# Reworking a helical minibinder against an SMI1/KNR4 family protein

One proline in a surface loop, just after a pair of glycines, gives this site its most distinctive feature: a rigid, greasy knob beside bare backbone. It belongs to an SMI1/KNR4 family protein from Stenotrophomonas, and the sequence shown may be one domain of it. The binder is a 93-residue minibinder. The structures and the binding outcomes described here alike come from a predictive model; nothing has been measured.

Target: MPQCVDDLIYVIRPYWHPSHNRPSQGLGPLEEALGRALPTDLKAFLLWSGGGQGCFPEGYMQLWEPAAIVPLNQGYQVQRYLGPDVVGFGTDGGPTLLALDYRTGLSPTVAAVDLGDLDTSCMKEVAPDFSTLLRKYLSGDITNRNLFP

Starting binder: SKKKKLYKILKKKLKEYFNIFKDFKGDDDDDFFDDVLSSDDDDYDDLKKLLKLFGRLPQKISSSDDDDSDEIKNKYNNIAIDITNLLREIKKQ

Predicted complex (target, then binder):
Amino acid sequence: MPQCVDDLIYVIRPYWHPSHNRPSQGLGPLEEALGRALPTDLKAFLLWSGGGQGCFPEGYMQLWEPAAIVPLNQGYQVQRYLGPDVVGFGTDGGPTLLALDYRTGLSPTVAAVDLGDLDTSCMKEVAPDFSTLLRKYLSGDITNRNLFP
Amino acid sequence: SKKKKLYKILKKKLKEYFNIFKDFKGDDDDDFFDDVLSSDDDDYDDLKKLLKLFGRLPQKISSSDDDDSDEIKNKYNNIAIDITNLLREIKKQ
Repeated sequence: MPQCVDDLIYVIRPYWHPSHNRPSQGLGPLEEALGRALPTDLKAFLLWSGGGQGCFPEGYMQLWEPAAIVPLNQGYQVQRYLGPDVVGFGTDGGPTLLALDYRTGLSPTVAAVDLGDLDTSCMKEVAPDFSTLLRKYLSGDITNRNLFP
Repeated sequence: SKKKKLYKILKKKLKEYFNIFKDFKGDDDDDFFDDVLSSDDDDYDDLKKLLKLFGRLPQKISSSDDDDSDEIKNKYNNIAIDITNLLREIKKQ
């Protein structure tokens, strides 16, 4: 449940750089291609940001543009190695994939995994949802040091 | 060996990546970059550290406001894919 994505956007703006590649047809085509619904908070954020990057005091993340999500999952071979229930949506700017983990249920958690070591046993849950992932970057609970091996 | 061949390809890709995005490198990073890429020591963790230095690239690209920035972002994504796939293949050797 996204507790007011506008509040999240307000507090994140000093650190966030949107790509502004917003899909003209909404995210329906992306969800159809993925074969699953995206979480409401991530959808709202993608519709606002069109992708982008967060440059936090001790952390960095990249949120992929909506049009790039399917091609980047294919390029990194995310589903081949992690299965159909894991969907990449960004990175830490380095070798760490940030992904939605639908293996836990219809409301996915957020996991991190080394792109050089794509194995479900190497996946680490880092947040219960996308909004909480961003709040952890803001608070410093997540840093590049504690995600990057 | 196959692993050593893969490291050679990976270092070439990292050099290509840095040359494309040279304005994002700091002076201190140039020394580390040169040391790792010219070394006969194939250190997986050093090469992952170099990849981390690319982490600021989308930020600098997004301060550009034209179609060239989309082309550069696509090049970044393609090279990042190649690099991480090579890292994964090296680890499995």

The proline is the target's Pro95, after Gly93 and Gly94. In the starting model, the binder's third helix lays Lys48 and Leu51 against it, while Gln59 and Ser62 reach the target's Gln53. The fourth helix runs Ile81, Asn85, Arg88 and Lys91 along the target's Leu72 to Tyr81 and its Leu115 to Asp117 loop. Each mutant below is compared with the reference, the best design so far, which at first is the starting binder.

1. What follows from Q59K and S63E on the third helix, with R88I on the fourth? Computed binding goes down, and the reference stays. Arg88 had packed on the target's Tyr81, Gly116 and Leu118 and hydrogen-bonded to the backbone of Leu115; Gln59 had touched Gln53 and Cys55, and Ser63 nothing steady. The model does not settle on a placement for the mutant, so its new contacts cannot be read. Isoleucine cannot replace arginine's charge or hydrogen bonds, which probably contributes, but the three replacements are not separated.

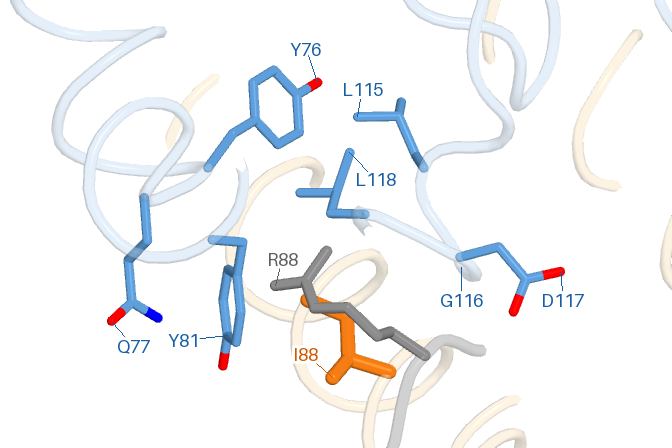
Binder replacement R88I, old side chain gray and new one orange, with the target's Tyr76, Gln77, Tyr81, Leu115, Gly116, Asp117 and Leu118 in blue. Each close-up shows one of several predicted models, with close polar atoms joined by dashes; the discussion ignores those that don't recur across predictions.

2. How does the reference respond to K49E, K52Y and T84M? By the model, this mutant is far more likely to bind, and it becomes the reference. Lys52 had only grazed the glycine loop; Tyr52 packs on the target's Asp92, Gly93, Gly94 and Pro95 and hydrogen-bonds to Asp92. Met84 keeps Thr84's contacts with Tyr76 and Leu115 and adds Pro95, while Glu49, like Lys49, has no steady partner. An aromatic ring plausibly suits proline and glycine better than a lysine chain does, though the gain belongs to the set.

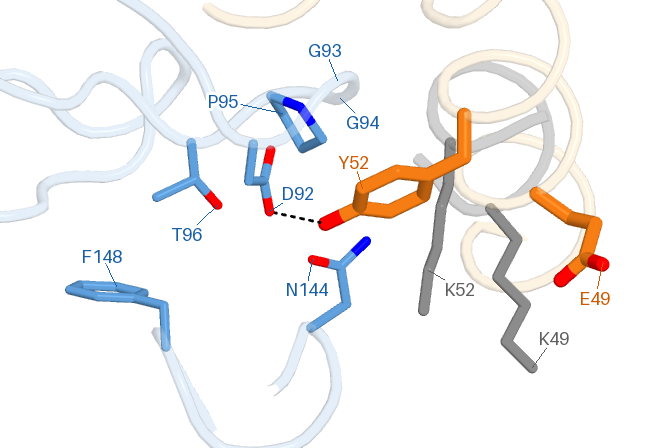
Binder replacements K52Y and K49E near the target's Asp92, Gly93, Gly94, Pro95, Thr96, Asn144 and Phe148.

3. Can the middle of the fourth helix take I81H and N85R? The modelled interface deteriorates badly, so the reference is unchanged. Ile81 had packed on the target's Leu72, Gly75 and Tyr76, and Asn85's side chain had hydrogen-bonded to the backbone of Gly75. No reliable placement emerges for the mutant. Two larger polar side chains may fit poorly where a greasy residue and a compact amide sat, but the model does not show how.

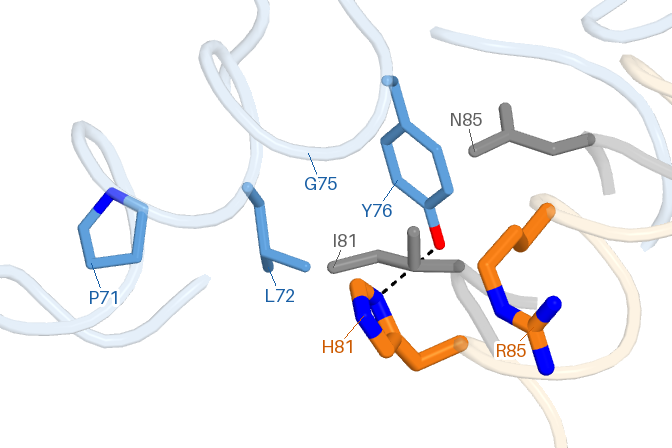
Binder replacements I81H and N85R with the target's Pro71, Leu72, Gly75 and Tyr76.

4. What if Y52V and K91I bring branched aliphatic side chains to both helices? Computed binding falls steeply, and the mutant is dropped. Val52 only brushes Gly93 and Gly94, losing tyrosine's hydrogen bond to the target's Asp92 and its packing on Pro95. Ile91 still packs on Gly116 but gives up lysine's salt bridge with Asp114. Lost reach at one position and lost charge at the other both fit the result; neither is isolated.

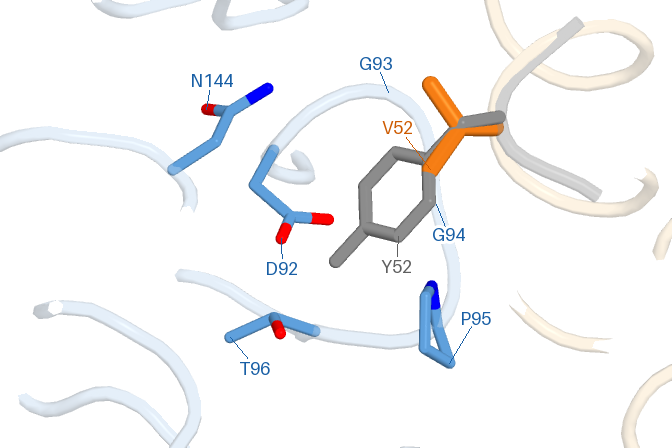
Binder replacement Y52V with the target's Asp92, Gly93, Gly94, Pro95, Thr96 and Asn144.

5. Does it help to redistribute charge on the fourth helix with D70I, K73D and K91R? The mutant is less likely to bind, by the model, and the reference holds. Asp70 had sat near the like-charged Glu65 of the target, and Ile70 removes that clash of charge. But Asp73 gives up lysine's salt bridge with the same Glu65, and Arg91 keeps the packing on Gly116 without the salt bridge to Asp114. Losing two attractions may outweigh removing one repulsion.

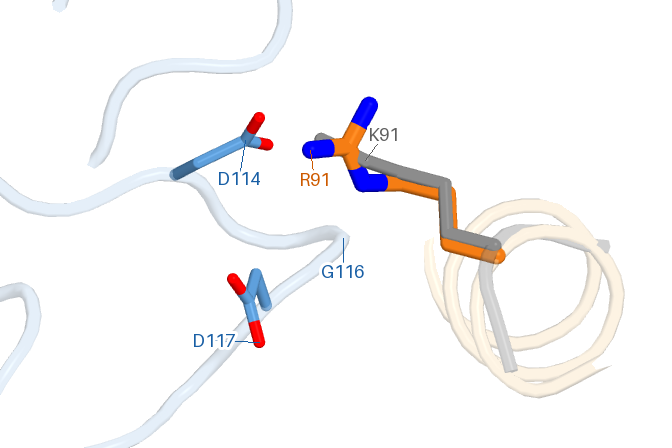
Binder replacement K91R with the target's Asp114, Gly116 and Asp117.

6. How do Y52E and I81A fare together? Much worse: computed binding drops far below the reference, which remains. Glu52 merely grazes Gly93 and Pro95, where tyrosine had packed and hydrogen-bonded to Asp92. Ala81 keeps the target's Tyr76 but loses Leu72 and Gly75. An acid near the target's Asp92 is likely unwelcome, and alanine is simply smaller than isoleucine; the pair cannot be split.

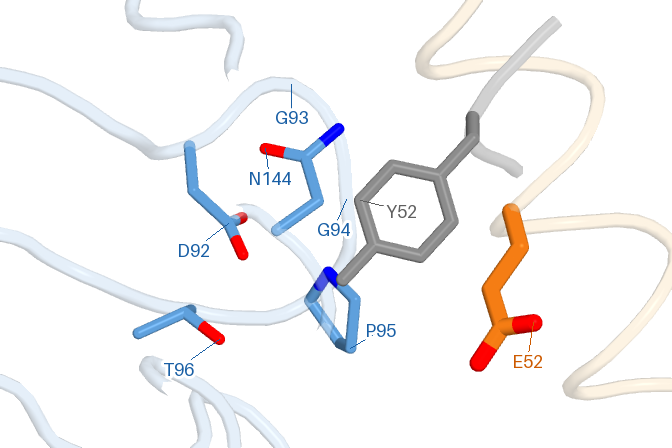
Binder replacement Y52E with the target's Asp92, Gly93, Gly94, Pro95, Thr96 and Asn144.

7. What do P58L and Q59K, neighbours on the third helix, do to the reference? The modelled interface improves, and this mutant is carried forward. Pro58 had lightly touched the target's Gln53 and Gln62; Leu58 packs on Tyr60 and Gly93. Lys59 packs on Cys55 and Tyr60, and its side chain hydrogen-bonds to the backbone of Phe56 and Gly59. The binder shifts, so Tyr52 gives up Asp92 and Gly93, while Leu51 gains Gly94 and Pro95. Greasy contact plus new hydrogen bonds is a reasonable explanation for the pair.

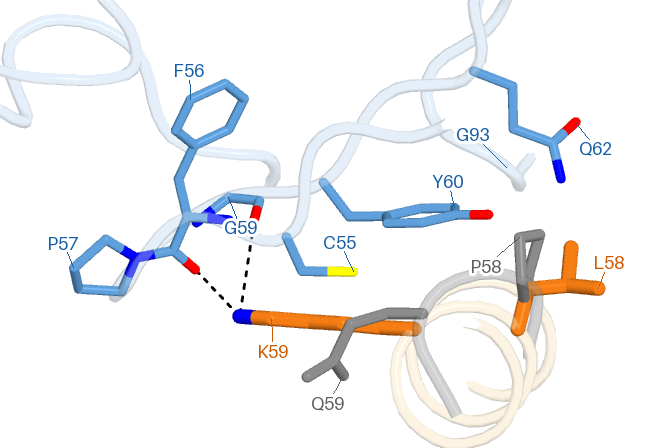
Binder replacements Q59K and P58L, the old binder laid onto the new pose, with the target's Cys55, Phe56, Pro57, Gly59, Tyr60, Gln62 and Gly93.

8. Do D66E and D70K matter, at positions with no steady target contact? Computed binding goes down, so the reference stands. Neither new side chain finds a partner. Elsewhere, Leu58 loses the target's Tyr60 and Gly93, and Lys59 loses its hydrogen bond to the backbone of Phe56, although Tyr52 regains Asp92. Those losses accompany the decline, but the contacts do not show why distant replacements would cause them.

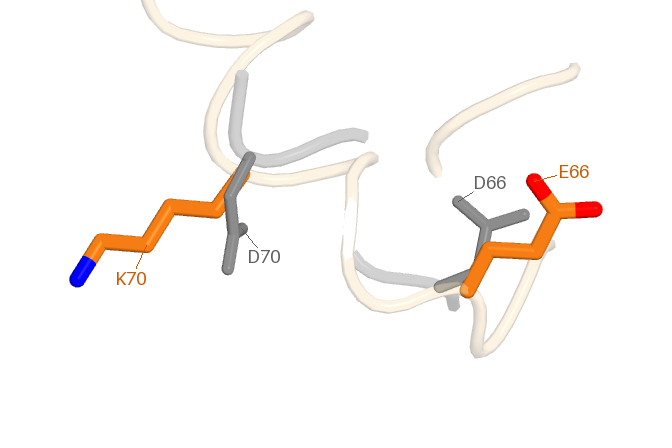
Binder replacements D70K and D66E, the old binder laid onto the new pose, with no target residue close enough to be drawn.

9. What happens when G55Y fills out the third helix and I81L reshapes the fourth? The result is poorer computed binding, and the mutant is set aside. Tyr55 packs on the target's Gln53, Tyr60 and Gly93, where Gly55 had made only light contact. Leu81 keeps Gly75 and Tyr76. Yet Leu58 loses Tyr60 and Gly93, two of the residues Tyr55 now covers, so the bulky ring probably crowds it out.

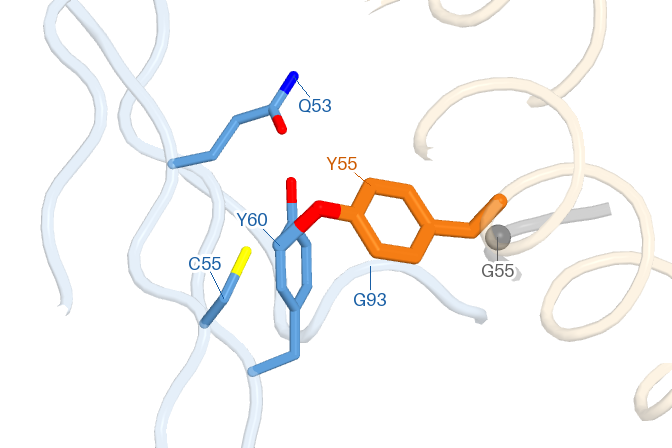
Binder replacement G55Y, the old binder laid onto the new pose, with the target's Gln53, Cys55, Tyr60 and Gly93.

10. Can L51S and Y52I stand in for the pair facing the proline loop? By the model, binding becomes far less likely, and the reference is kept. Leu51 had packed on the target's Gly94 and Pro95, and Tyr52 on Pro95. Ser51 and Ile52 hold nothing steady, and the binder shifts. Serine is small and polar, a likely poor match for proline; isoleucine is greasy but lacks tyrosine's ring.

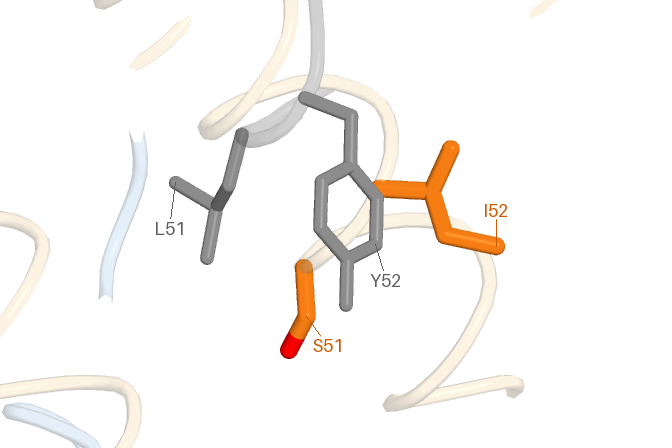
Binder replacements L51S and Y52I, the old binder laid onto the new pose, with no target residue close enough to be drawn.

11. Is the polar end of the third helix open to K59Q and S62A? The modelled interface deteriorates sharply, leaving the reference in place. Gln59 has one hydrogen bond, to the target's Gln62, in place of lysine's packing and two backbone partners. Ser62 had hydrogen-bonded to Tyr60 and, through its own backbone, to His17; Ala62 packs on Ala68 instead. The binder docks differently, so lost hydrogen bonds are only a likely part of the story.

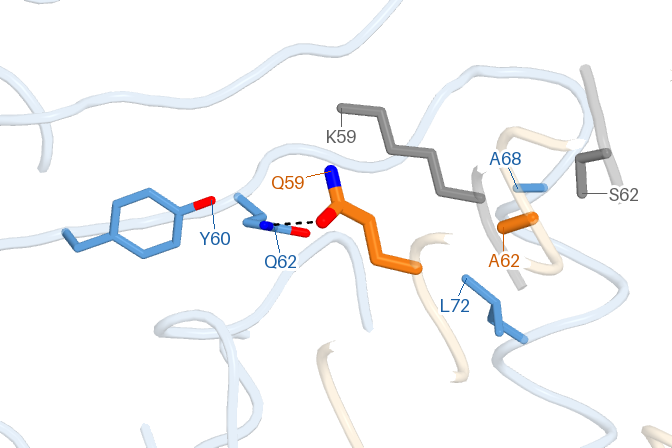
Binder replacements K59Q and S62A, the old binder laid onto the new pose, with the target's Tyr60, Gln62, Ala68 and Leu72.

12. What comes of L51N with K73R? A large fall in computed binding, and no change of reference. Arg73 gains a salt bridge and packing with the target's Glu65, where Lys73 had only grazed Gln53. Asn51, however, barely meets Gly94 and Pro95, and contacts made by Leu58, Lys59 and Ser62 also disappear. The new salt bridge evidently does not compensate; a polar amide against proline is a plausible weakness.

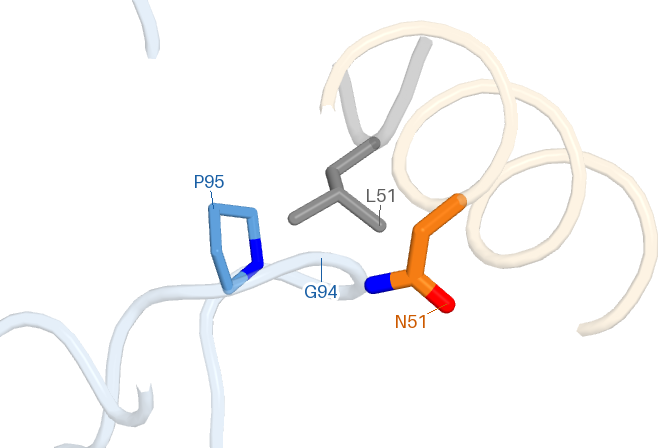
Binder replacement L51N with the target's Gly94 and Pro95.

13. And G55A with K73L, a smaller step at position 55 and a greasy one at 73? Computed binding goes up, making this mutant the reference. Ala55 packs on the target's Gly93, Leu73 packs on Gln53, and Ser62 adds packing on Tyr60. Leu58 keeps its place, unlike in the Tyr55 mutant. Alanine's small size probably allows contact without crowding, though the two replacements share the credit.

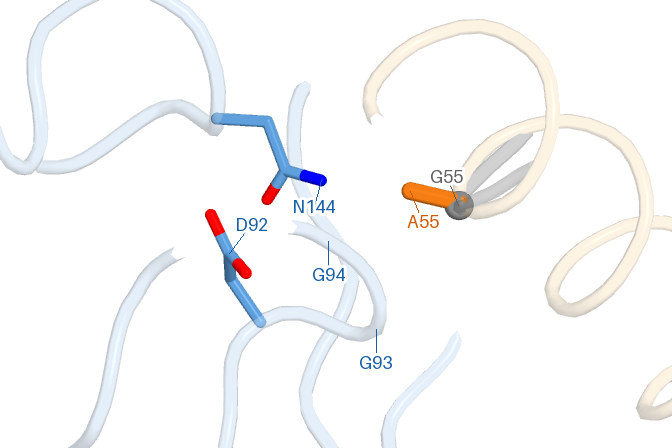
Binder replacement G55A with the target's Asp92, Gly93, Gly94 and Asn144.

14. How does the reference take K48I and Y76R? The mutant is far less likely to bind, by the model, and goes no further. Ile48 loses lysine's salt bridge with the target's Asp114, although the binder's Lys91 picks that partner up. Arg76 loses the binder tyrosine's packing and hydrogen bond with Gln62. The binder shifts, taking Leu51 off Gly94 and Pro95 and Leu58 off Tyr60. Losing both original side chains' contacts likely loosens the fit.

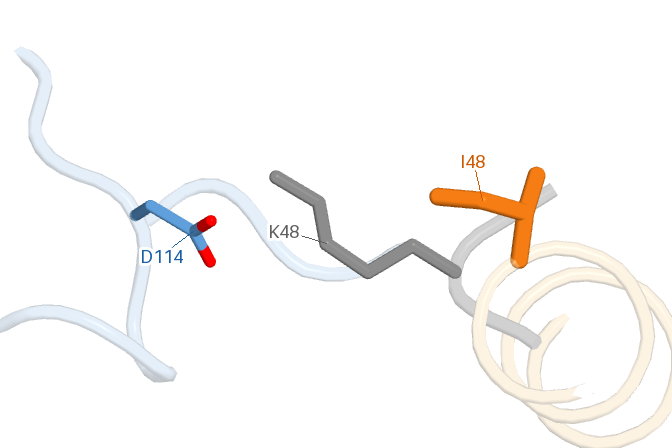
Binder replacement K48I with the target's Asp114.

15. Do S62I, I79L and A80N change the balance? Hardly: computed binding stays about level, and the reference is retained. Ile62 trades serine's hydrogen bonds to the target's His17 and Tyr60 for packing on His17, Gln53 and Cys55. Asn80 gains hydrogen bonds to the target's Tyr76 and the backbone of Gly94, while Leu79 touches nothing steady. Gains and losses may roughly cancel.

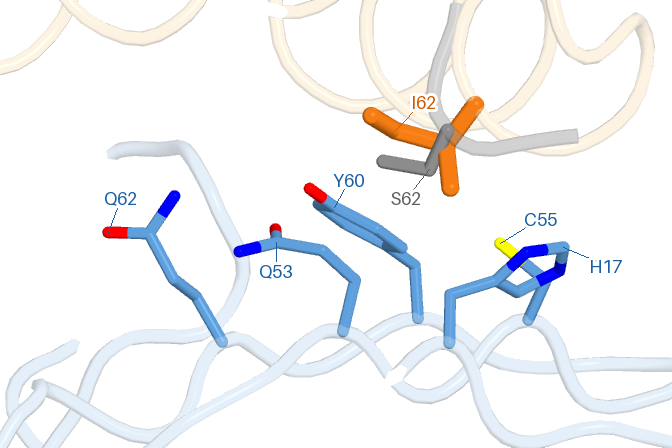
Binder replacement S62I with the target's His17, Gln53, Cys55, Tyr60 and Gln62.

16. Is charge alone enough at position 88, in a mutant with R88K and the loop replacement D42P? The modelled interface deteriorates severely, so the reference survives. Arg88 had hydrogen-bonded to the backbone of the target's Tyr76 and Leu115 and packed on Tyr81, Gly116 and Leu118; Asp42 had no steady contact. The mutant's placement is too uncertain to read. Lysine keeps the charge but offers fewer hydrogen bonds, and proline may disturb the loop, so the question stays partly open.

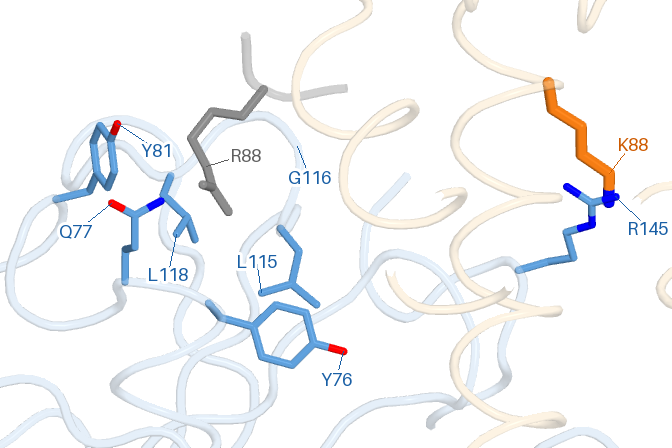
Binder replacement R88K, the mutant laid onto the earlier design's pose, with the target's Tyr76, Gln77, Tyr81, Leu115, Gly116, Leu118 and Arg145.

17. What does L51S do when S62I accompanies it? Computed binding goes down, and the reference is not displaced. Ser51 still touches the target's Gly94 and Pro95, and Ile62 again packs on His17, Gln53 and Cys55. Lys59 loses its hydrogen bond to the backbone of Gly59, and the binder's Tyr76 loses Gln62. Since S62I was roughly neutral in other company, serine's smaller, polar side chain at 51 is the likelier weakness, not a proven one.

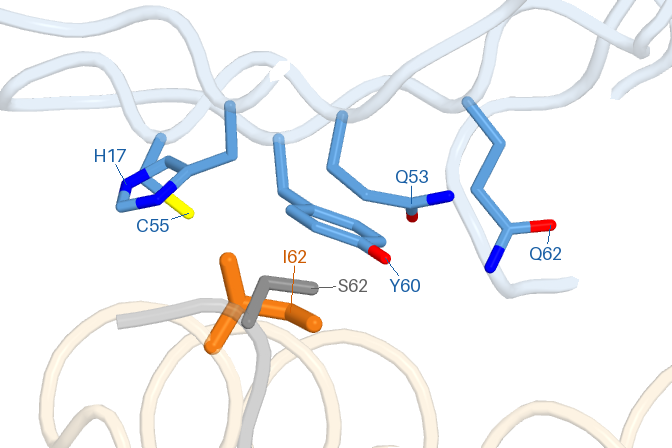
Binder replacement S62I with the target's His17, Gln53, Cys55, Tyr60 and Gln62.

The best design overall is therefore the mutant with G55A and K73L, which also carries K49E, K52Y, T84M, P58L and Q59K. By the model, it is far more likely to bind than the starting binder.

Final binder: SKKKKLYKILKKKLKEYFNIFKDFKGDDDDDFFDDVLSSDDDDYDDLKELLYLFARLLKKISSSDDDDSDEILNKYNNIAIDIMNLLREIKKQ

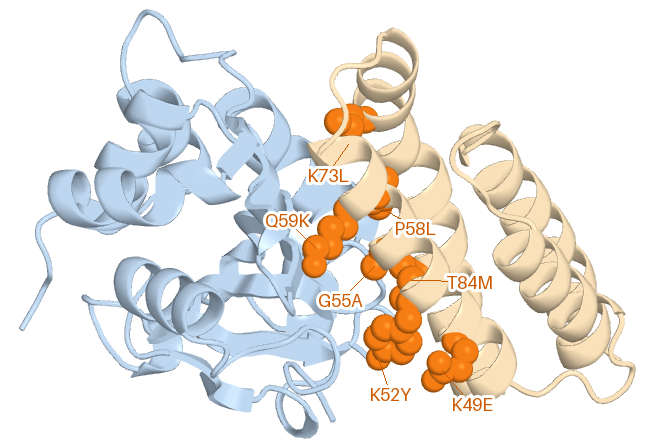
The whole final complex, target pale blue and binder pale orange, with the side chains that differ from the start as orange spheres.

What does this target want from a binder? Around Pro95 and its glycines, the predictions favor leucine at binder position 51 and tyrosine at 52. Serine and asparagine at 51, and valine, glutamate and isoleucine at 52, all accompany losses, though always with a second replacement. Position 55 seems to want something small: alanine appears in an improved mutant, tyrosine in a poorer one. Leu58 and Lys59 arrive together and suit the target's Tyr60 and the nearby exposed backbone. Position 62 is more tolerant, with serine and isoleucine about equal in one comparison.

On the fourth helix, the predictions favor greasy side chains at 73, 81 and 84, with Leu73 facing Gln53 and Ile81 and Met84 meeting Tyr76. They also favor keeping Asn85 and Arg88 for the target's backbone, and lysines at 48 and 91 near its acidic Asp114 and Asp117. What to avoid is an acid beside Asp92, small or polar side chains against Pro95, and bulk at 55. A new salt bridge, such as Arg73 with Glu65, is no guarantee of gain. Because replacements were always made in groups, these are leanings, not settled rules.